The target is Selenoprotein F from Brassicaceae, the mustard family, or possibly one domain of it. The binding site lies mostly on helices, with some strand alongside, and mixes hydrophobic and charged side chains.

Target sequence: MKCCADDSEDSMSKITYSGAILEVCMRKLVFYPEIVGFIEEEKEKFPSVKVQYIFNSPPKLIMLDEDGEQKETIRIDNWKREHLLQYMREKVKPTSAS

The binder is an antibody Fv with a heavy chain (HC) and a light chain (LC), each numbered sequentially.

Starting design: VH: QVQLVQSGAEVKKPGSSVKVSCKASGGTFKKGSTSWVRQAPGQGLEWMGGIYLAADFTNYAQKFQGRVTITADESTSTAYMELSSLRSEDTAVYYCARKESFFNPLAFWGQGTLVTVSS VL: DIVMTQSPDSLAVSLGERATINCKSSQSLLDFFKTKNYLAWYQQKPGQPPKLLIYWADKRESGVPDRFSGSGSGTDFTLTISSLQAEDVAVYYCQQDLLFPYTFGQGTKVEIK

A model of the two together, with the target as the first chain:
């Protein structure tokens, strides 16, 4: 494949996003304590991450580019709070407030 | 220690609205939730709804859907409950109560606000 | 909605004797991991707000006397006052906070015989 001649999996791992949608079912929050812990304690650090409540939706991250287009969707059903926090630190661009 | 102080008693006419405030001190207002629970004279406790600021959602018991609005002002650490189209059956003591986090109980209660609906 | 049913509606107990209040939920209050029951017990005296006694079915809130204990799991729960004191005269409510809307039992009035 000529399109893979100089590809590196490491270059894809450096992708950052301008924001994300954390999508979850409101009635099922009780079953995802790690995600609730993130929403309550950590999400505030990431103003470009929005929580969206969709009926029967399994928990997922929808990563957005600067145009608001969905670039990646990740199921996070079994993610630990620390993993979710670390992923956001590494993958979500800081706000440009200053 | 979390303390909740509610606005004073109100006398209202049928068909009007009432808005009760609940000011929190101590703890972290954005974390956890504020619920509103009412108690008619001689009756039990009835959950009306609640607001979770960190999670950016509000939920209402079906009985009150369309008549109750629950809001909060993070800058003043104050939650509000507004009940519209009042009837005599809405005469009750209205309590605010707080959870410190989603899985914790409603551990902190305001002193209650008596709302009397009479002609 | 999860219906919470208490029994009895009222209870008269001699000072120093055991008081037992039952609460039944219309569905299990045990979380998915089967580690916690989202059931609380409240005490309410006339003219006062409810006071939390027990949470997660069997955990005593700070400052609550040792004579208060909670037990049970799933759909069947019990509040026990091992040695009734005069200041325990009140109405007691069970409450679930597993699913919205949160719901309370109808209350149990405890009196001195």
């Amino acid at each position: 494949m000529k399109c893979c001649a100089d590809d590196s999996e490491d270059s894809m791992s450096k992708i950052t996003y301008s924001g994300a949608i954390l999508e979850v079912c409101m009635r099922k929050l009780v079953f995802y304590p790690e995600i609730v812990g993130f929403i309550e304690e950590e999400k505030e650090k990431f103003p470009s991450v929005k929580v969206q409540y969709i009926f029967n939706s399994p928990p997922k991250l929808i990563m957005l580019d600067e145009d608001g287009e969905q670039k990646e969707t990740i199921r996070i059903d079994n993610w630990k709070r620390e993993h979710l926090l670390q992923y956001m630190r590494e993958k979500v661009k800081p706000t440009s407030a200053s | 220690q979390v303390q909740l102080v509610q606005s004073g008693a109100e006398v209202k006419k049928p068909g009007s609205s009432v808005k009760v405030s609940c000011k929190a001190s101590g703890g972290t207002f954005k974390k956890g939730s504020t619920s509103w629970v009412r108690q008619a004279p001689g009756q039990g406790l009835e959950w009306m709804g609640g607001i979770y600021l960190a999670a950016d959602f509000t939920n209402y018991a079906q009985k009150f859907q369309g008549r109750v609005t629950i809001t909060a002002d993070e800058s003043t650490s104050t939650a509000y409950m507004e009940l519209s189209s009042l009837r005599s059956e809405d005469t009750a003591v209205y309590y605010c109560a707080r959870k410190e986090s989603f899985f914790n109980p409603l551990a902190f209660w305001g002193q209650g606000t008596l709302v009397t609906v009479s002609s | 909605d999860i219906v919470m049913t208490q029994s009895p509606d009222s209870l008269a107990v001699s000072l120093g004797e055991r008081a037992t209040i039952n609460c039944k939920s219309s569905q299990s209050l045990l979380d998915f991991f089967k580690t916690k029951n989202y059931l609380a017990w409240y005490q309410q005296k006339p003219g006062q707000p409810p006071k939390l006694l027990i949470y997660w079915a069997d955990k005593r809130e700070s400052g609550v006397p040792d004579r208060f204990s909670g037990s049970g799991s799933g759909t069947d729960f019990t509040l026990t006052i091992s040695s009734l004191q005069a200041e325990d005269v009140a109405v007691y409510y069970c409450q679930q906070d597993l699913l919205f809307p949160y719901t309370f039992g109808q209350g149990t009035k405890v009196e001195i015989k």

Every structure here, and every gain, loss or tie, is computed rather than measured. Each variant builds on the running best, initially the starting design, and only improvements are kept. Binder residues are marked HC or LC.

Problem: HC F102, in CDR-H3, rests against target L29, V30 and V36, and its backbone hydrogen-bonds to E40. Would HC F102→Y disrupt binding?

Solution: No, predicted binding looks undisturbed. The ring may suffice with or without a hydroxyl, though the variant's pose is uncertain.

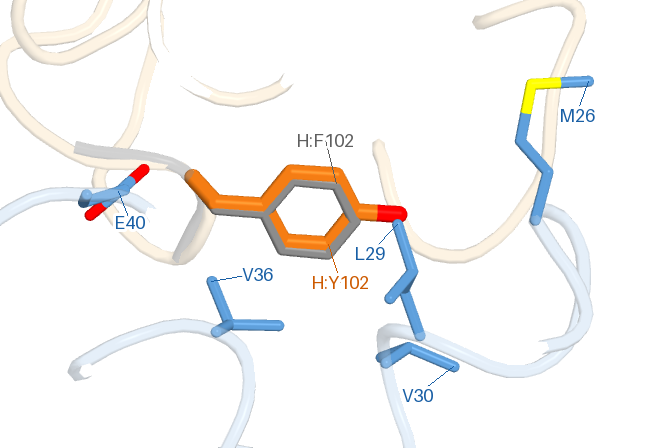
HC F102→Y is shown with target M26, L29, V30, V36 and E40, the old side chain gray, the new one orange and the target blue. Throughout, dashed lines are the polar contacts of just the one model drawn; the text follows the consensus of the predictions, so the two can differ.

Problem: HC D56 grazes target Y53, and LC L98 leans on V30. Predict the outcome of HC D56→T/LC L98→R on complex formation.

Solution: It is predicted to be disfavoured. No reliable pose emerges, but a charge beside hydrophobic V30 is a plausible cost.

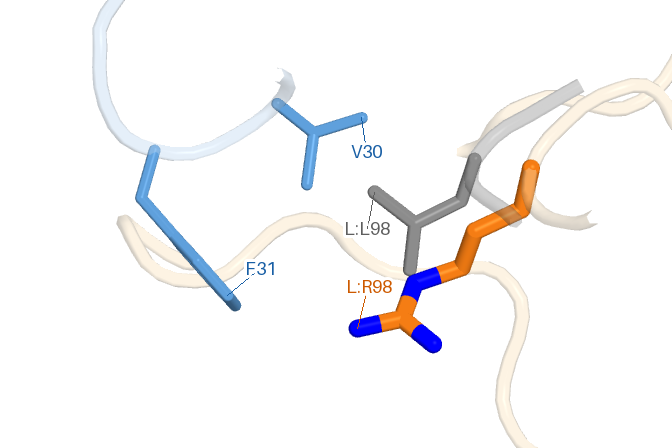
LC L98→R is shown with target V30 and F31.

Problem: In CDR-L1, LC L30 has no lasting target contact, while LC F32 meets target F31. After LC L30→A/F32→L, does the binder attach better?

Solution: Yes, it is predicted to, and this becomes the running best. The leucine keeps the F31 contact and the alanine brushes it, while HC N59 gains target M26 and LC Y38 gains V30. Together, the smaller side chains may let the binder settle closer.

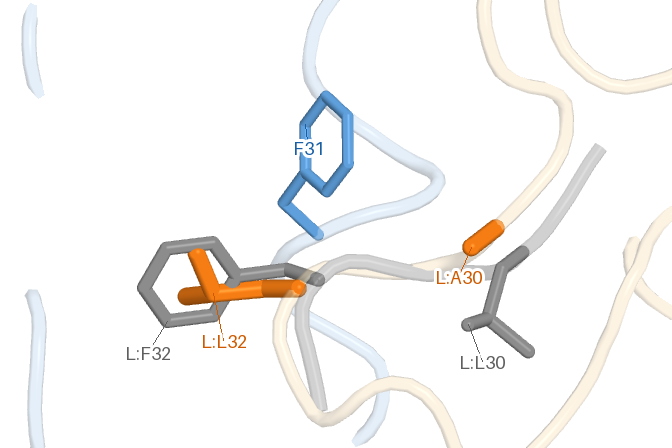
LC L30→A/F32→L is shown with target F31.

Problem: HC K30 forms a salt bridge with target E44, and HC F102 covers L29, V30 and V36. What does HC K30→H/F102→V do to affinity?

Solution: Predicted affinity falls sharply, with no trustworthy pose. Histidine is mostly uncharged and valine is short, so both interactions may suffer.

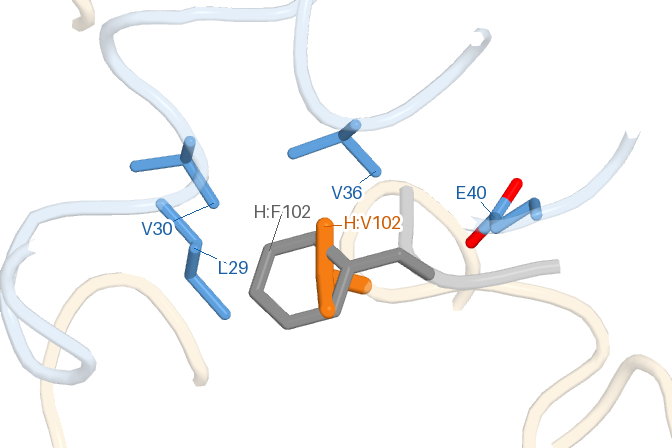
HC F102→V is shown with target L29, V30, V36 and E40.

Problem: HC A54, in CDR-H2, lightly touches target I39 and E40. How does the HC A54→G variant bind compared with the running best?

Solution: More weakly, in the prediction. Glycine only skims I39, and losing the methyl group may also loosen the loop.

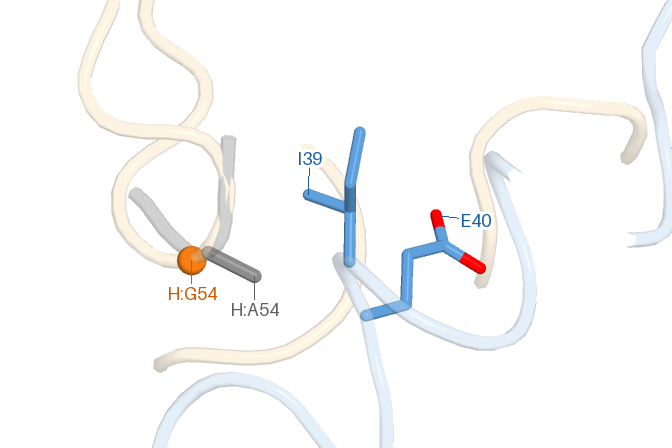
HC A54→G is shown with target I39 and E40.

Problem: HC N59 lies against target M26, and LC Y38 against V30. Would HC N59→S/LC Y38→K disrupt binding?

Solution: Yes, predicted binding is severely disrupted. The pose is unresolved, though trading a ring for a charge near V30 could be responsible.

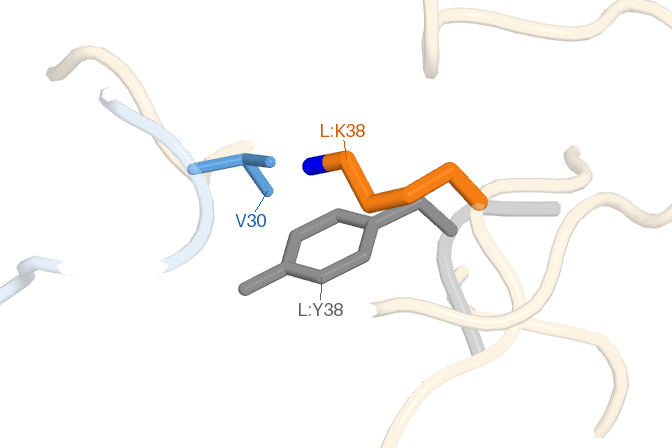
LC Y38→K is shown with target V30.

Problem: HC K30 pairs with target E44, while HC Y52 makes no consistent contact. Predict the outcome of HC K30→R/Y52→W.

Solution: Complex formation is predicted to be favoured, giving a new running best. Tryptophan reaches target L29, I39 and E40. Arginine rests on E44 without the salt bridge, close to the like-charged K43. HC K31 gains E40 and HC D56 bonds to the V51 backbone, while HC N59 leaves M26. The larger ring probably fills spare room, though neither mutation is tested alone.

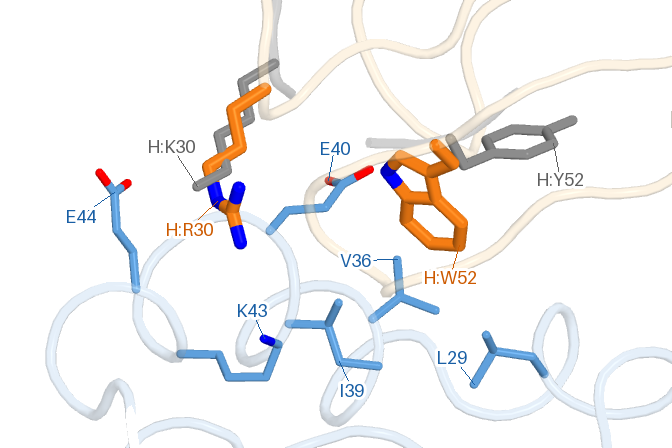
HC K30→R/Y52→W is shown with target L29, V36, I39, E40, K43 and E44.

Problem: HC D56 now has a salt bridge to target K43 besides its V51 bond, and HC F102 contacts V30, V36 and E40. Does the binder attach better after HC D56→W/F102→L?

Solution: No, it is predicted to attach far less well. Without a dependable pose, the lost charge and the lost ring are both suspects.

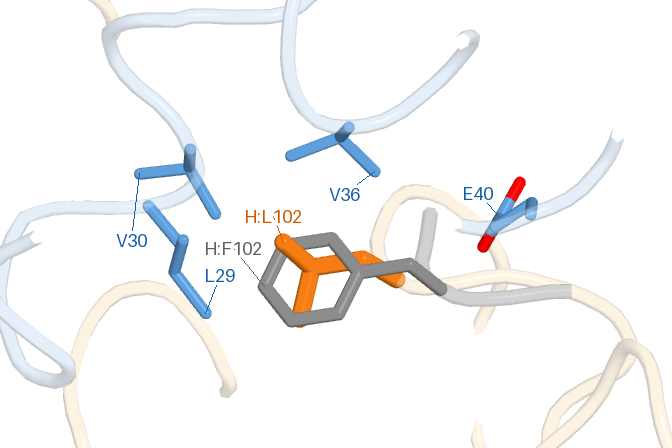
HC F102→L is shown with target L29, V30, V36 and E40.

Problem: HC F103, in CDR-H3, sits on target V30, P33 and V36. What does HC F103→L do to affinity?

Solution: It lowers predicted affinity. Leucine touches the same residues, and HC W52 and HC F102 gain M26, but HC D56 loses K43 and V51. A broad, flat ring probably fills this patch better.

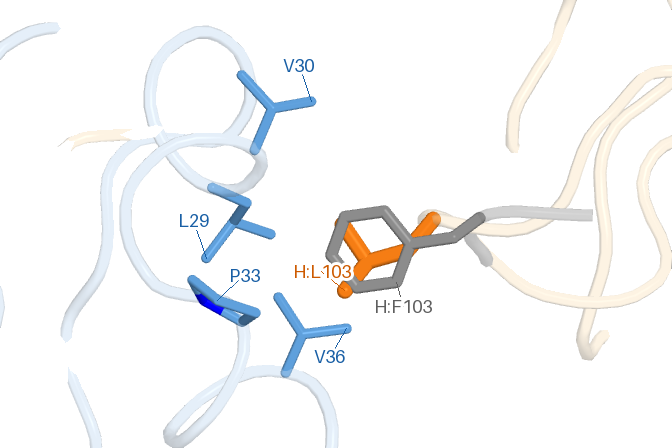
HC F103→L is shown with target L29, V30, P33 and V36.

Problem: HC S101 just reaches target E40, and LC L32 lies on F31. How does HC S101→H/LC L32→W compare with the running best?

Solution: It is modelled to bind more weakly. Histidine grazes E40 and E41, while tryptophan keeps F31, joined by LC D31. However, HC K31 loses E40, HC W52 loses L29 and HC D56 loses V51, suggesting that the added bulk shifts the heavy chain.

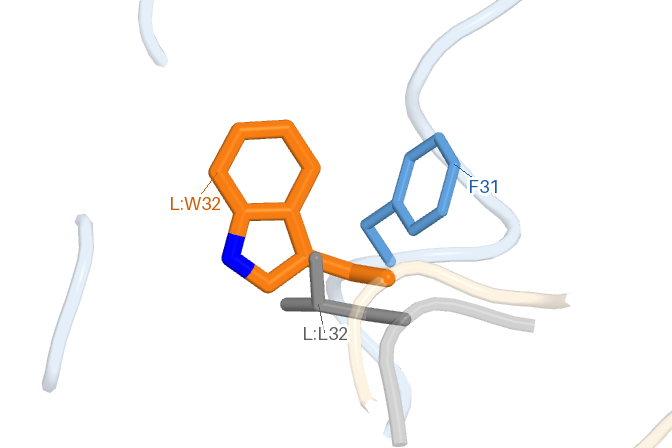
LC L32→W is shown with target F31.

Problem: LC F100, in CDR-L3, contacts target M26. Would LC F100→Q disrupt binding?

Solution: No, it enhances predicted binding and becomes the running best. Glutamine makes no stable target contact, but HC W52 picks up M26 and HC R30 forms a salt bridge with E44. HC D56 gives up K43 and V51. Removing the ring may let the heavy chain seat better.

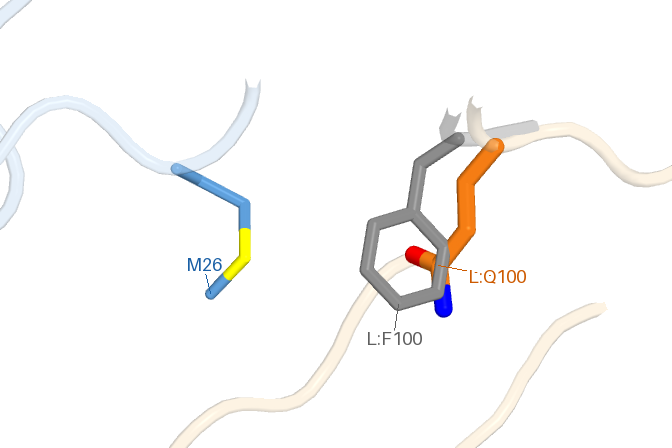
LC F100→Q is shown with target M26.

Problem: HC F102 and HC F103 together cover target L29, V30, P33 and V36. Predict the outcome of HC F102→V/F103→I.

Solution: Complex formation is predicted to be strongly disfavoured. Isoleucine retains its partners, but valine loses L29 and V30, keeping V36 and the backbone bond to E40. New CDR-H2 contacts with E40 and V51 apparently cannot replace the rings.

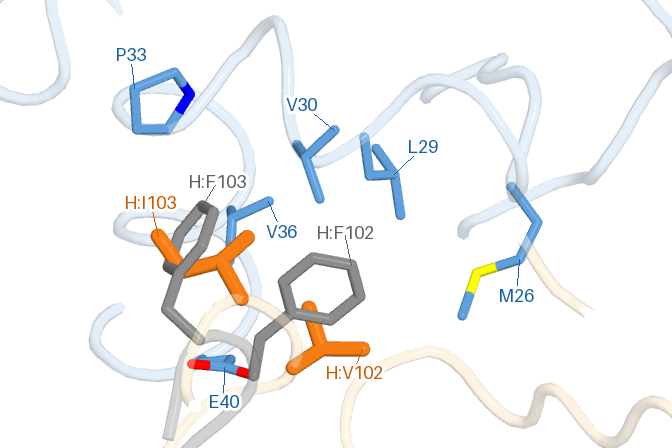
HC F102→V/F103→I is shown with target M26, L29, V30, P33, V36 and E40.

Problem: The HC A55 backbone hydrogen-bonds to target Y53, and LC L32 meets F31. Does the binder attach better after HC A55→S/LC L32→V?

Solution: No, predicted attachment is much poorer. Serine adds a hydrogen bond to Y53, valine keeps F31, and neighbouring CDR-H2 residues gain contacts with I39 and E40. These contacts do not explain the drop.

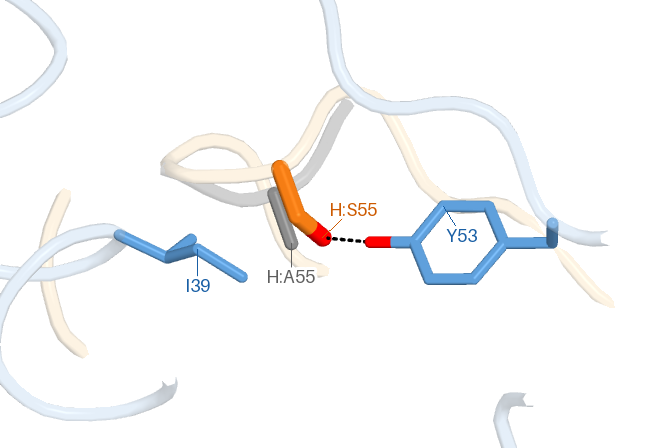
HC A55→S is shown with target I39 and Y53.

Problem: HC K31, in CDR-H1, lies along target E40 and E41, forming a salt bridge with the latter. What does HC K31→R do to affinity?

Solution: Nothing meaningful; predicted affinity holds steady. Arginine preserves the bridge and the E40 contact, so either positive side chain seems to serve.

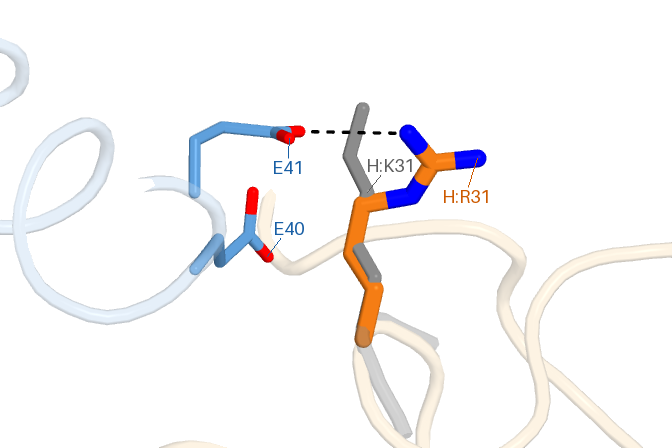
HC K31→R is shown with target E40 and E41.

Problem: LC T35, in CDR-L1, has no regular target contact. How does LC T35→E compare with the running best?

Solution: It is predicted to bind about equally. Glutamate also stays clear of the target, which probably explains the tie.

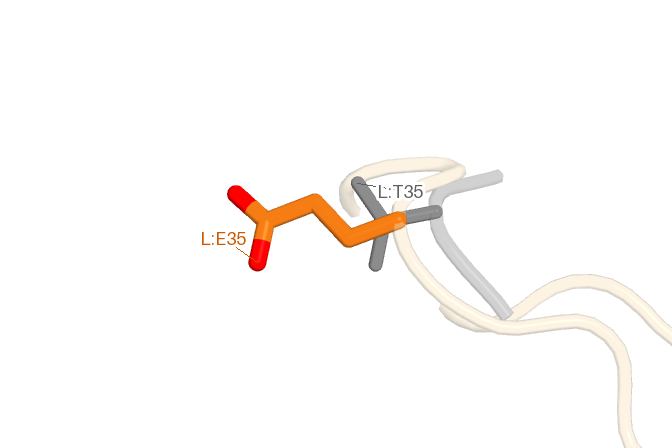
LC T35→E is shown, with no target residue close enough to draw.

Problem: HC R30 pairs with target E44, and HC W52 spans M26, L29 and E40. Would HC R30→H/W52→H disrupt binding?

Solution: Yes, the predicted loss is large. HC H30 hardly reaches E44, HC H52 keeps only E40, now with a hydrogen bond, and HC K31 loses E40. Giving up both the salt bridge and hydrophobic coverage is the likely cost.

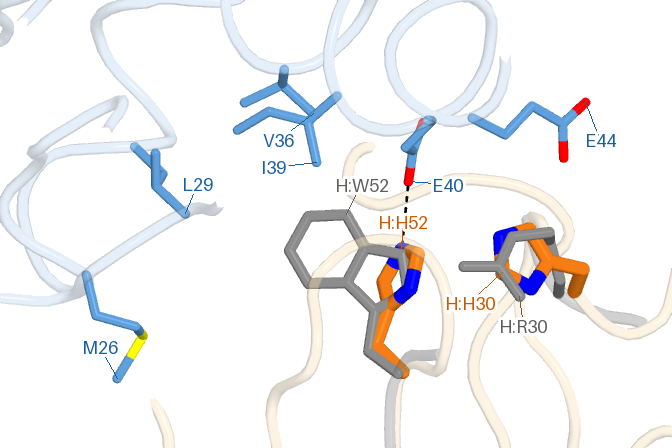
HC R30→H/W52→H is shown with target M26, L29, V36, I39, E40 and E44.

Problem: HC F103 and LC Y38 both press on target V30, the former also on P33 and V36. Predict the outcome of HC F103→M/LC Y38→D.

Solution: Complex formation is predicted to be heavily disfavoured, and no clear pose appears. Removing the rings and adding a charge may each hurt around V30.

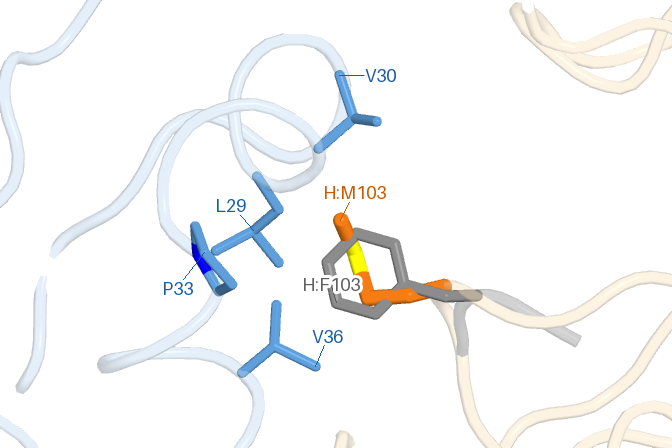
HC F103→M is shown with target L29, V30, P33 and V36.

Problem: HC F103 covers target V30, P33 and V36, while LC L99 touches R27. Does the binder attach better after HC F103→R/LC L99→V?

Solution: No, it is predicted to attach far less well. Valine keeps R27. Arginine holds V30 and P33 and bonds to the V30 backbone, but loses V36. Despite new HC contacts with E40 and M26, a charge probably suits this hydrophobic patch poorly.

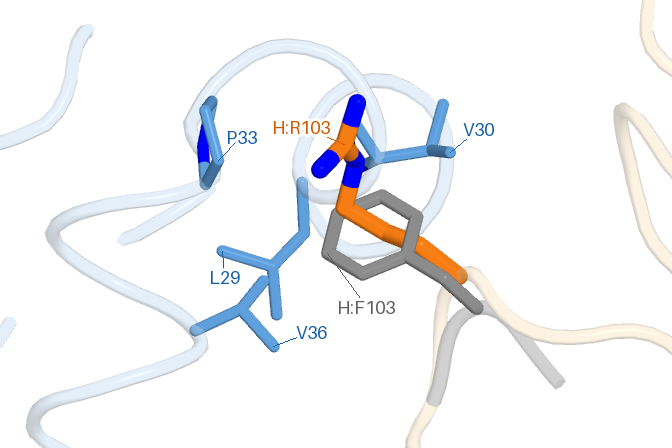
HC F103→R is shown with target L29, V30, P33 and V36.

The overall best carries HC K30→R/Y52→W and LC L30→A/F32→L/F100→Q. It is predicted to bind far better than the start, with moderate confidence in the modelled interface.

Final design: VH: QVQLVQSGAEVKKPGSSVKVSCKASGGTFRKGSTSWVRQAPGQGLEWMGGIWLAADFTNYAQKFQGRVTITADESTSTAYMELSSLRSEDTAVYYCARKESFFNPLAFWGQGTLVTVSS VL: DIVMTQSPDSLAVSLGERATINCKSSQSLADLFKTKNYLAWYQQKPGQPPKLLIYWADKRESGVPDRFSGSGSGTDFTLTISSLQAEDVAVYYCQQDLLQPYTFGQGTKVEIK

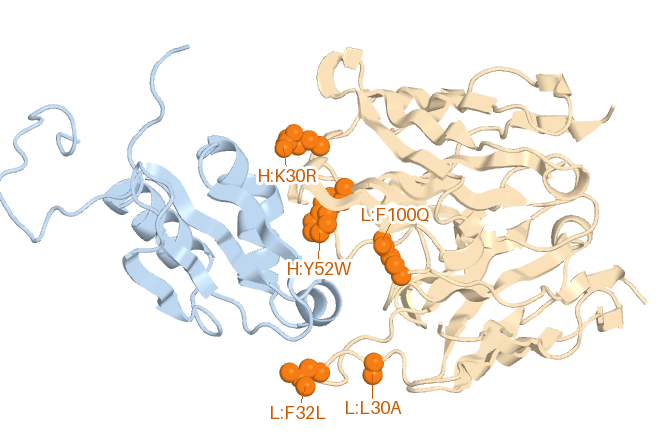
The final complex is shown with the target pale blue, the binder pale orange and the mutated side chains as orange spheres.

The predictions favour aromatic coverage of target M26, L29, V30, P33 and V36: tryptophan at HC 52, phenylalanine or tyrosine at HC 102, and phenylalanine at HC 103. LC Y38 and LC L98 flank V30, while HC F57 and the HC A55 backbone hold target Y53. Positive side chains at HC 30 and HC 31 complement target E44 and E41.

Bigger is not always favoured. The preferred design has alanine at LC 30, leucine at LC 32 beside target F31, and glutamine at LC 100. The predictions argue against removing the CDR-H3 rings, glycine at HC 54, histidine at HC 30 or HC 52, and charges near target V30, although much of that evidence comes from paired mutations.